Interviewer: An arginine juts from an exposed strand of our target, a phosphonate C-P lyase from Vibrionaceae, with more arginines nearby. A 70-residue minibinder is modelled against it.

The target: MSAPAFSRQDRQRWMKTLALASGEQLQQLWTQFPDKPDFSYLRPTESGLVQVRGRLGNTGDRFNIGDMTVTRASVVLESGLNGFAYIQGRDKTHADIAAVVDALMQSERAAATDDQILQPLVATQQAKRAAATAETLKTKVDFFTLVRGEDD

The starting binder: QETWGELVEIAADYSEEELEEIFAEAEAEGRRRVAVPVDLDDDDDDYLFAIVYEGGEYFWMAIKISELRR

Structure prediction before any mutation:
Amino acid sequence: MSAPAFSRQDRQRWMKTLALASGEQLQQLWTQFPDKPDFSYLRPTESGLVQVRGRLGNTGDRFNIGDMTVTRASVVLESGLNGFAYIQGRDKTHADIAAVVDALMQSERAAATDDQILQPLVATQQAKRAAATAETLKTKVDFFTLVRGEDD
Amino acid sequence: QETWGELVEIAADYSEEELEEIFAEAEAEGRRRVAVPVDLDDDDDDYLFAIVYEGGEYFWMAIKISELRR
């Protein structure tokens, strides 16, 4: 029996990358992507509210943290592969592209899709994290002084 | 889409029973979508991964933490 070409953690990683991408950059990369697959919607792409429930620290009890606007896309490629995306906000184009890319990453086109779509996004996001880390190190003394005010 | 058992394995902050309770409550309340954040990536303080329950099905999404505070 062949194992999947990707792990569950691999898919979670590219779904994160797609969700956190700027819609502008994703759309630019997608525009340049060759041989875009035909696809159909499994459900109409829709924006709406999701209720976020979680657990606060030491209580162990759960409650409604808040509501958040999301956009869900769910597609099937002509090949039969399913893709989906849940994106914060109302950008339906972002959600649609993310869902199609999710399906492509599960296909034999994964290497090309990773090279042309995912890795440029990863590079942008890594640069943002590196800049944020450098800023944190610049204020390291301030961080220890201000730890009482951190809420996260 | 992911099966319930696979999703529970990665929800390190919650027991399987707790997650089942949360989603059963949401369904009983008639809620269309409910998301439960889980912590899957210690190297990125800026997001949470969440399990989304919608229409009897389970999905994944990433939640940018700054959006929750706004």
């Amino acid at each position: 029996m062949s194992a999947p070409a990707f792990s569950r953690q691999d898919r979670q990683r590219w779904m994160k990358t797609l969700a956190l991408a700027s819609g502008e950059q994703l759309q630019q990369l997608w525009t340049q992507f060759p041989d875009k697959p035909d696809f159909s919607y499994l459900r109409p792409t829709e924006s709406g509210l999701v209720q976020v429930r979680g657990r606060l620290g030491n209580t162990g009890d759960r409650f409604n943290i808040g509501d958040m606007t999301v956009t869900r896309a769910s597609v099937v490629l002509e090949s039969g592969l399913n893709g989906f995306a849940y994106i914060q906000g109302r950008d339906k184009t972002h959600a649609d592209i993310a869902a199609v890319v999710d399906a492509l990453m599960q296909s034999e086109r994964a290497a090309a899709t990773d090279d042309q779509i995912l890795q440029p996004l990863v590079a942008t996001q890594q640069a943002k994290r590196a800049a944020a880390t450098a800023e944190t190190l610049k204020t390291k003394v301030d961080f220890f002084t201000l730890v009482r005010g951190e809420d996260d | 889409q992911e099966t319930w058992g696979e999703l529970v394995e990665i929800a390190a902050d919650y027991s399987e029973e707790e997650l089942e309770e949360i989603f059963a409550e949401a369904e009983a309340e008639g809620r269309r979508r409910v998301a439960v954040p889980v912590d899957l990536d210690d190297d990125d303080d800026d997001y949470l991964f969440a399990i989304v329950y919608e229409g009897g099905e389970y999905f994944w999404m990433a939640i940018k933490i700054s959006e929750l505070r706004r």

What is the evidence here?

Designer: Every structure and outcome comes from computer prediction, with nothing measured in an assay. Each step modifies the current lead, the best design so far. Replaced residues are always the binder's, and the partners they touch are the target's.

Interviewer: Take Glu21→Phe/Val36→Ile/Asp41→Thr. Glu21 forms a salt bridge with Arg62, Val36 grazes Arg53, and Asp41 has no steady partner. Is this a poorer predicted binder than the start?

Designer: Yes, far poorer, with no reliable pose. Phenylalanine cannot keep the bridge, but the culprit among the three is unclear. The start remains the current lead.

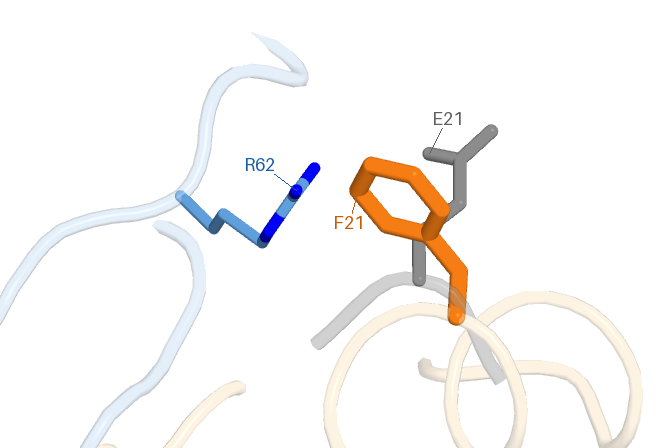
Glu21→Phe overlaid on the earlier pose near Arg62, with old side chains gray, new ones orange and target residues blue. Only one of the repeated predictions is pictured each time, with dashes for its possible hydrogen bonds; some don't hold up in repeat predictions, and the text doesn't count them.

Interviewer: In Glu25→Lys/Arg31→Val/Glu57→Gln, the glutamates pair with Arg62 and Arg43, while Arg31 rests on Gln51, near the like-charged Arg53. Is predicted affinity gained or lost?

Designer: Neither, so the lead stays. Lys25 brushes Arg53, Val31 packs against Gln51, and Gln57 hydrogen-bonds to Arg43. Reduced repulsion at 31 may offset the lost bridges.

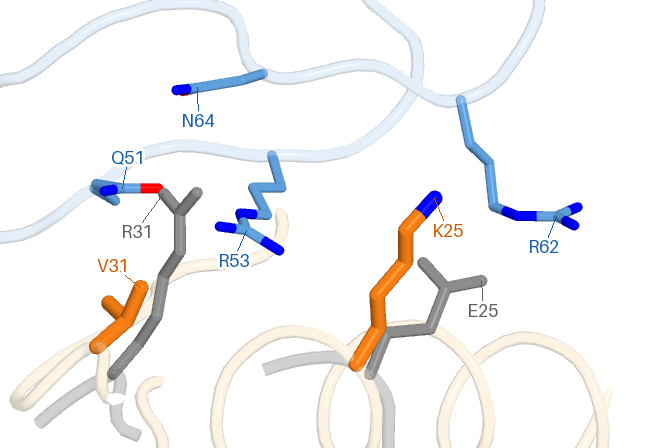
Arg31→Val and Glu25→Lys with target Gln51, Arg53 and Arg62.

Interviewer: Consider Val52→Ile/Glu54→Thr/Arg69→Ile. Val52 and Glu54 touch Tyr86, Glu54 also bridges to Arg72, and Arg69 is free. How is the computed favourability of binding affected?

Designer: It falls steeply, and the model cannot place the binder confidently. Short, neutral threonine may forfeit both of Glu54's interactions, though the other replacements could contribute.

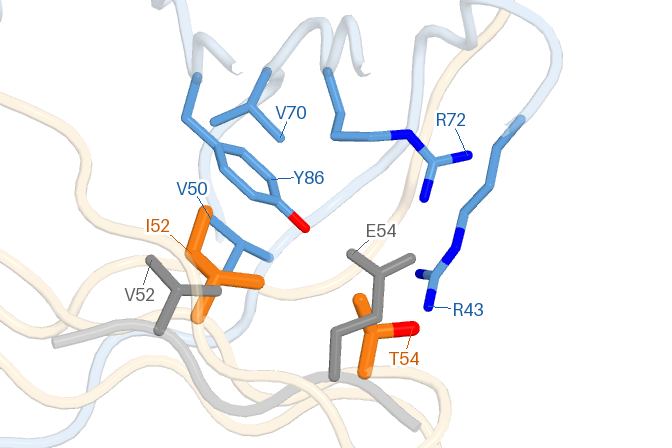
Glu54→Thr and Val52→Ile overlaid on the earlier pose near target Arg72 and Tyr86.

Interviewer: Glu2→Met/Glu21→Lys/Glu25→Ile replaces one partner of Arg11 and two of Arg62. Does predicted affinity stay intact?

Designer: No, it drops. Met2 and Lys21 find no steady partner, and Ile25 only skims Arg53. Removing three acids from such a positive surface probably costs attraction.

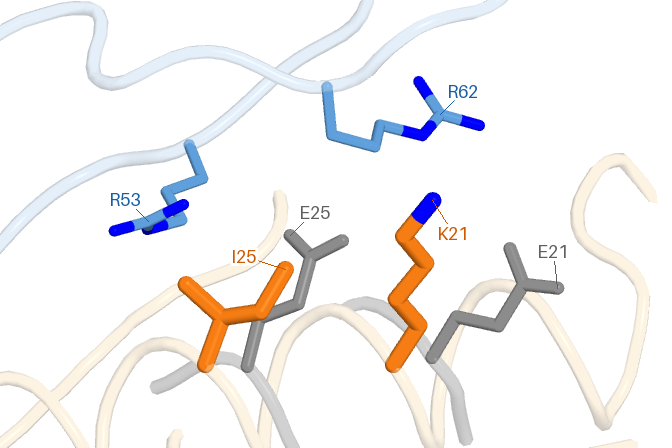
Glu25→Ile and Glu21→Lys with target Arg53 and Arg62.

Interviewer: With Tyr14→Ile/Val36→Tyr, the old tyrosine lies against Arg55 and hydrogen-bonds to its backbone, and the valine grazes Arg53. Is the predicted binder poorer?

Designer: Yes, much poorer, without a dependable pose. Isoleucine lacks the hydroxyl, and tyrosine may crowd the binder's first strand.

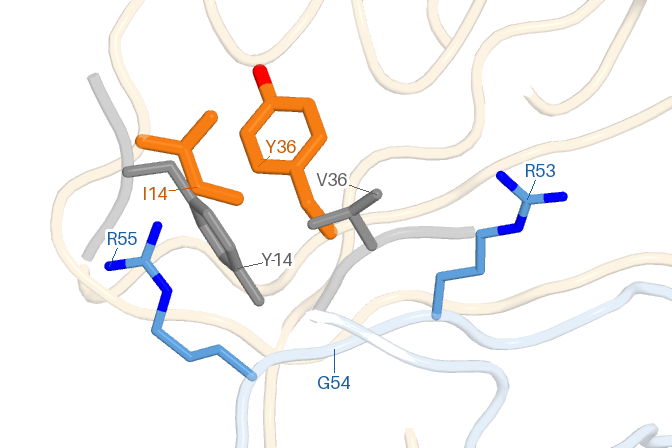
Tyr14→Ile and Val36→Tyr overlaid on the earlier pose near target Arg53 and Arg55.

Interviewer: In Arg31→Ala/Phe59→His, Arg31 sits by Gln51 and Arg53, and Phe59 packs against Phe84 and Tyr86. Does modelled affinity rise or fall?

Designer: It rises, and this becomes the current lead. His59 keeps both aromatic partners, Ala31 just reaches Gln51, and the binder's Ala26 settles against Arg53. Removing a repulsive charge while keeping the nearby acids may help, though histidine could share the credit.

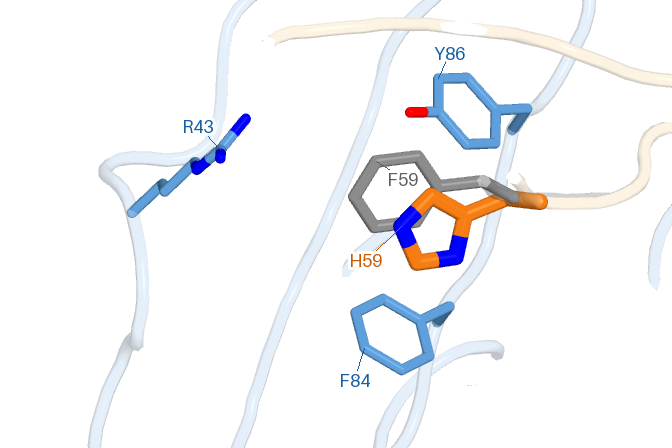
Phe59→His with target Phe84 and Tyr86.

Interviewer: Now Ile10→Asp/Ala31→Val/Leu68→Ile. Ile10 leans on Arg8, while Ala31 and Leu68 lightly touch Gln51 and Gln88, respectively. What happens to computed favourability?

Designer: It goes up, and all three carry forward. Asp10 bridges to Arg8 and hydrogen-bonds to Gln12, Val31 packs against Gln51, and Ile68 meets Gly66 and Phe143. Each plausibly suits its surroundings: an acid beside arginine, and branched hydrocarbons where there is surface to cover.

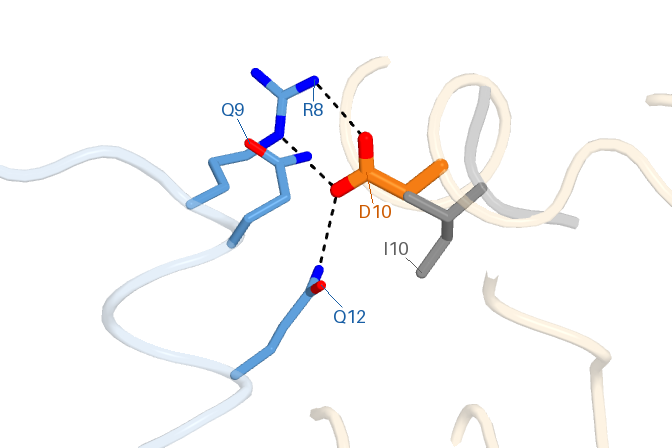
Ile10→Asp with target Arg8, Gln9 and Gln12.

Interviewer: For Glu6→Gln/Asp39→Ser/Phe49→Trp, Glu6 pairs with Arg8, Asp39 lies against Phe144, and Phe49 touches Gln12 and Lys16. Is predicted affinity preserved?

Designer: It actually increases, giving a new lead. Gln6 still rests on Arg8, Ser39 scarcely meets Phe144, and Trp49 lies along Lys16. The binder's Asp41 gains a bridge to Lys16, but other bridges disappear, so the contacts don't clearly explain the gain.

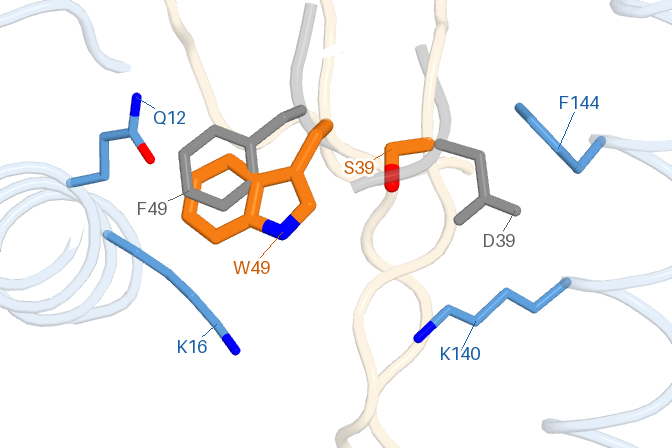
Phe49→Trp and Asp39→Ser with target Gln12, Lys16 and Phe144.

Interviewer: Take Ala26→Asp/Asp41→Gln/Arg70→Trp. Ala26 packs against Arg53, Asp41 holds Lys16 and makes a backbone hydrogen bond to Lys140, and Arg70 skims Ile65, Gly66, Phe143 and Leu146. Is this a poorer predicted binder?

Designer: Yes, by a wide margin. Asp26 bridges to Arg53 and Arg62, but Gln41 loses both partners and Trp70 makes only glancing contact. The link to the lysines may matter more than the new bridges.

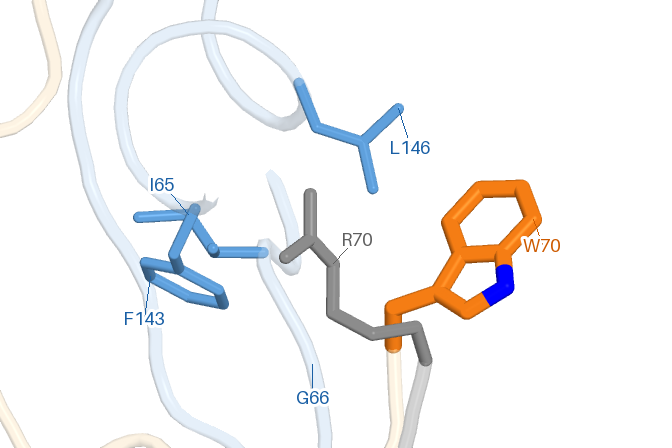
Arg70→Trp with target Ile65, Gly66, Phe143 and Leu146.

Interviewer: In Gln1→His/Ser39→Tyr/Arg69→Phe, Gln1 brushes Arg11, Ser39 brushes Phe144, and Arg69 pairs its backbone with Asp67. Does predicted affinity grow or shrink?

Designer: It shrinks. His1 changes little, Tyr39 covers Lys140 and Phe144, and Phe69 reaches Phe143. The backbone pairing and Asp41's bridge vanish, perhaps outweighing the aromatic packing.

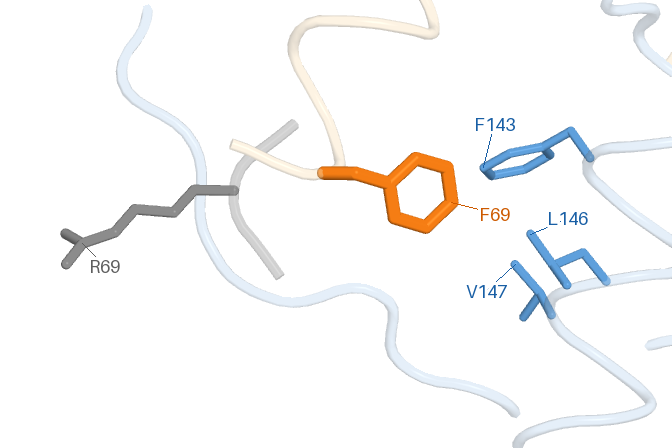
Arg69→Phe near target Phe143, with the old binder overlaid on the new pose.

Interviewer: Consider Glu2→Asp/Glu9→Phe/Arg33→Glu. Glu2 touches Arg8 and Gln12, Glu9 bridges to Arg8, and Arg33 lies on Leu49 and Val50, pairing backbones with Gln51. How does computed favourability respond?

Designer: It drops sharply, and the pose shifts. Glu33 keeps the pairing and adds a bridge to Arg72, but Asp2 and Phe9 lose contact. The grip around Arg8 probably loosens.

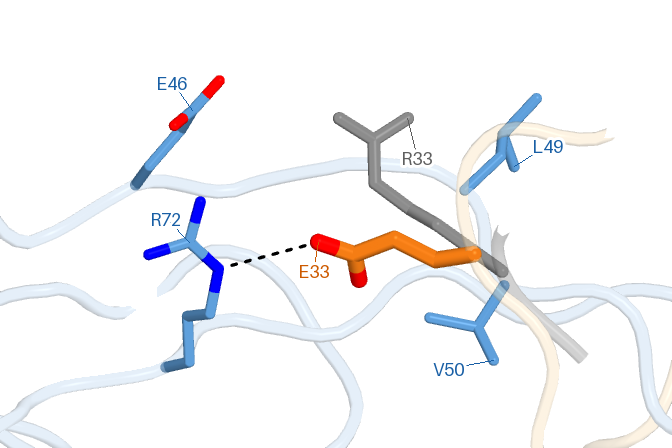
Arg33→Glu with target Leu49, Val50 and Arg72.

Interviewer: With Ile22→Gln/Pro37→Thr/Asp44→Tyr, Ile22 grazes Arg53 and Arg55, Pro37 packs against Val52, and Asp44 grazes Arg129. Does predicted affinity hold?

Designer: No, it falls a long way. Gln22 meets Arg62, Thr37 hydrogen-bonds to Arg53's backbone, and Tyr44 covers Lys16, Leu20 and Arg129. These added contacts don't explain the loss; proline's rigidity or aspartate's charge may be missed.

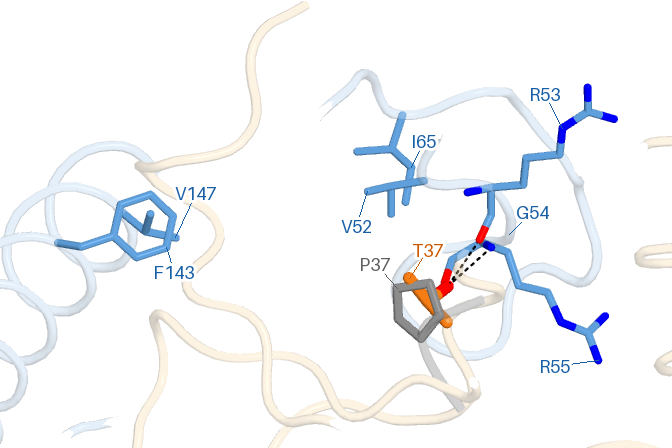
Pro37→Thr with target Val52, Arg53 and Ile65.

Interviewer: In Trp4→Leu/Ala62→Tyr, Trp4 has no steady partner and Ala62 rests on Lys16. Is the predicted binder any poorer?

Designer: No, it is about equivalent, and the lead stands. Leu4 stays free, and Tyr62 extends to Leu20. Lost hydrogen bonds to Gln12 may cancel the extra packing.

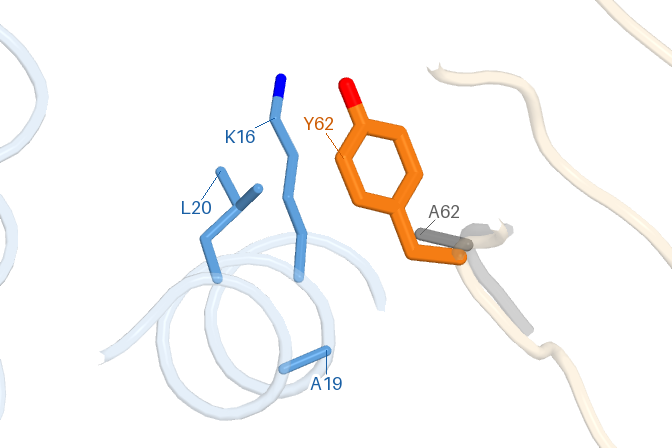
Ala62→Tyr with target Lys16 and Leu20.

Interviewer: Take Glu25→Tyr/Ala35→Gln/Trp49→Glu. Glu25 bridges to Arg62, Ala35 pairs its backbone with Gln51 and Arg53, and Trp49 covers Lys16. Is expected affinity gained or lost?

Designer: Much is lost, and no trustworthy pose emerges. Glutamine may be too large where the strands meet, but the lost bridge and indole ring are also suspects.

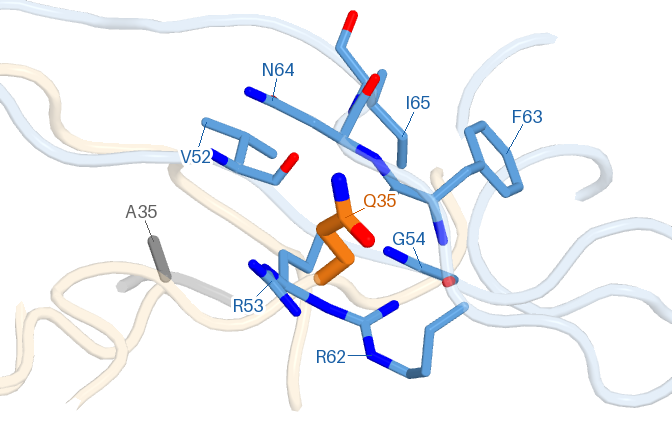
Ala35→Gln overlaid on the earlier pose near target Val52, Arg53 and Ile65.

Interviewer: For Arg33→Trp/Glu54→Tyr/Lys64→Gln, Arg33 lies along Leu49 to Gln51, Glu54 pairs with Arg72, and Lys64 makes a backbone hydrogen bond to Gln88. What becomes of computed favourability?

Designer: It declines greatly, and the binder shifts. The backbone bonds survive, Trp33 covers Gly48 and Val50, and Tyr54 touches Val50, Arg72 and Tyr86. Packing seems a poor substitute for Glu54's charge, though this step doesn't isolate it.

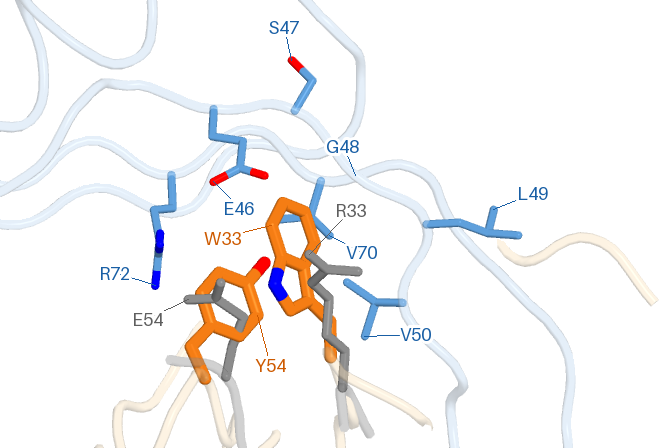
Arg33→Trp and Glu54→Tyr with target Val50 and Arg72.

Interviewer: In Gln6→Glu/Asp10→Glu/Val31→Ala, Gln6 and Asp10 engage Arg8, Asp10 also holds Gln12, and Val31 rests on Gln51. Does predicted affinity stay intact?

Designer: No, it drops. Both glutamates bridge to Arg8, but the binder's Glu9 loses its own bridge, and Ala31 hardly reaches Gln51. The acids may be competing for one arginine.

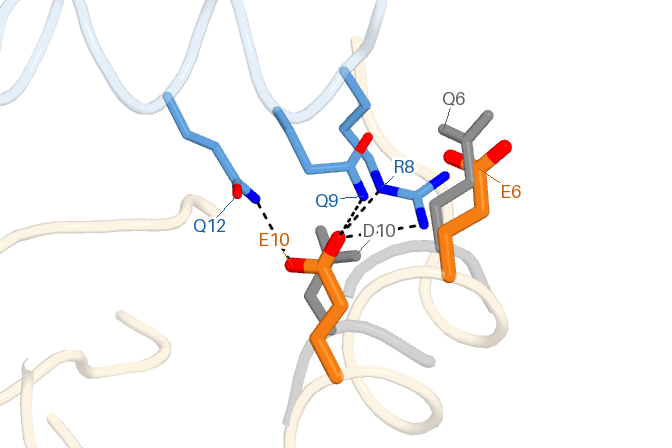
Asp10→Glu and Gln6→Glu with target Arg8, Gln9 and Gln12.

Interviewer: With Asp45→Pro/Ala62→Tyr, Asp45 makes a backbone hydrogen bond to Lys140, and Ala62 touches Lys16. Is this a poorer predicted binder?

Designer: No, it is roughly equal, leaving the lead unchanged. Pro45 loses contact, and Tyr62 again adds Leu20 as the Gln12 bonds go. Tyrosine appears tolerated, without clear benefit.

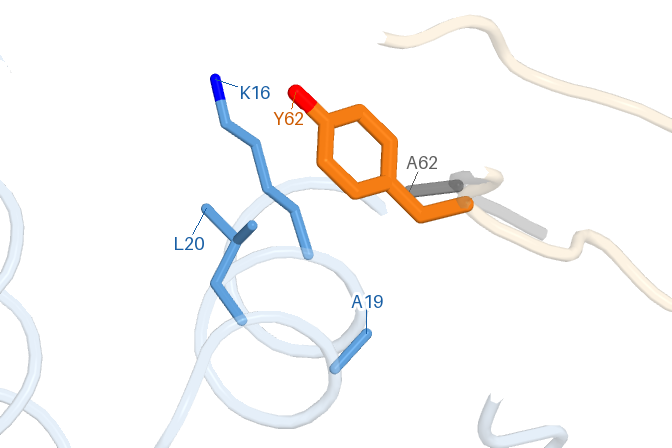
Ala62→Tyr with target Lys16, Ala19 and Leu20.

Interviewer: Consider Gln6→Met/Asp43→Thr, where Gln6 packs against Arg8 and Asp43 bridges to Lys16. Does modelled affinity rise or fall?

Designer: It falls. Met6 keeps the packing, and Thr43 hydrogen-bonds to Lys16 and Arg129. Neutral bonds may not repay the lost charge pair, and the binder's Glu2 also lets go.

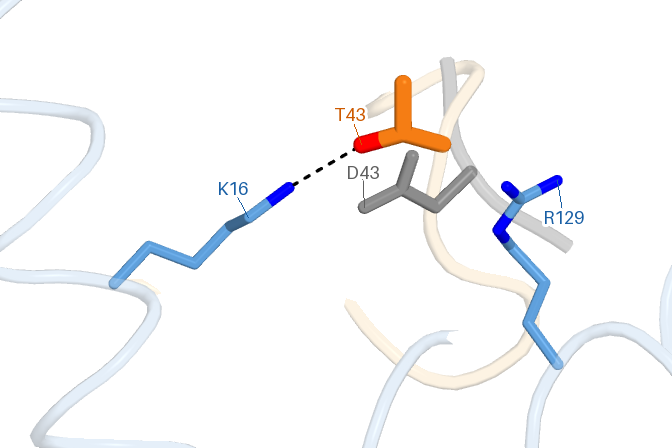
Asp43→Thr with target Lys16 and Arg129.

Interviewer: In Ile63→Met/Ile65→Val, Ile63 rests on Met68, and Ile65 on Lys140 and Phe143. How is computed favourability affected?

Designer: It goes down. Met63 adds Val52, but Val65 keeps only Phe143. Methionine's flexibility or valine's shorter reach may loosen this hydrophobic patch.

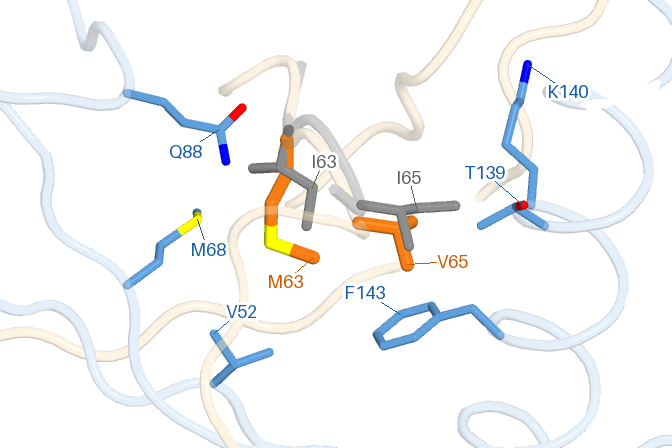
Ile63→Met and Ile65→Val with target Val52, Met68, Lys140 and Phe143.

Interviewer: Which design comes out best?

Designer: The lead from the eighth step, carrying Glu6→Gln/Ile10→Asp/Arg31→Val/Asp39→Ser/Phe49→Trp/Phe59→His/Leu68→Ile. It is predicted to bind far better than the start, with a confidently modelled interface.

Its sequence: QETWGQLVEDAADYSEEELEEIFAEAEAEGVRRVAVPVSLDDDDDDYLWAIVYEGGEYHWMAIKISEIRR

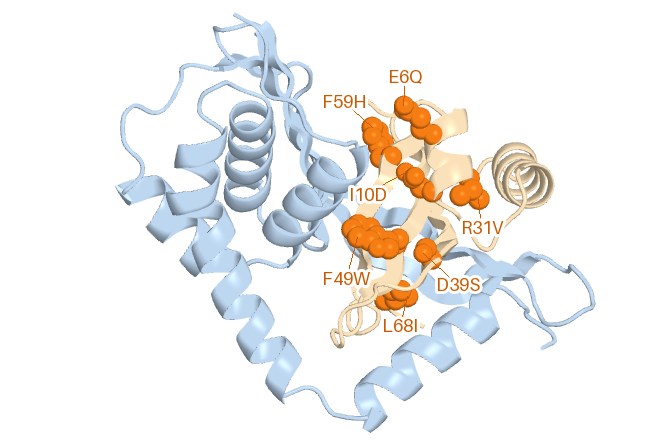
The final complex, with the target pale blue, the binder pale orange and side chains that differ from the start as orange spheres.

Interviewer: So what does this target want from a binder?

Designer: The predictions favour well-placed acids facing its positive side chains: binder Glu9 and Asp10 at Arg8, Glu25 at Arg62, Glu29 at Arg53, Asp41 and Asp43 at Lys16, and Glu54 at Arg72. They favour backbone pairing from binder Arg33 and Ala35 to the target's Gln51 to Arg53 strand, with neutral valine at 31 alongside. Binder isoleucines at 63, 65 and 68 suit the target's Met68, Phe143 and Val52, and Trp49 suits the hydrocarbon stem of Lys16.

Since the replacements come in groups, individual roles remain inferences. The predictions generally disfavour stripping paired acids, crowding more around Arg8, enlarging binder positions 35 and 36, and adding aromatic bulk at the cost of existing polar contacts.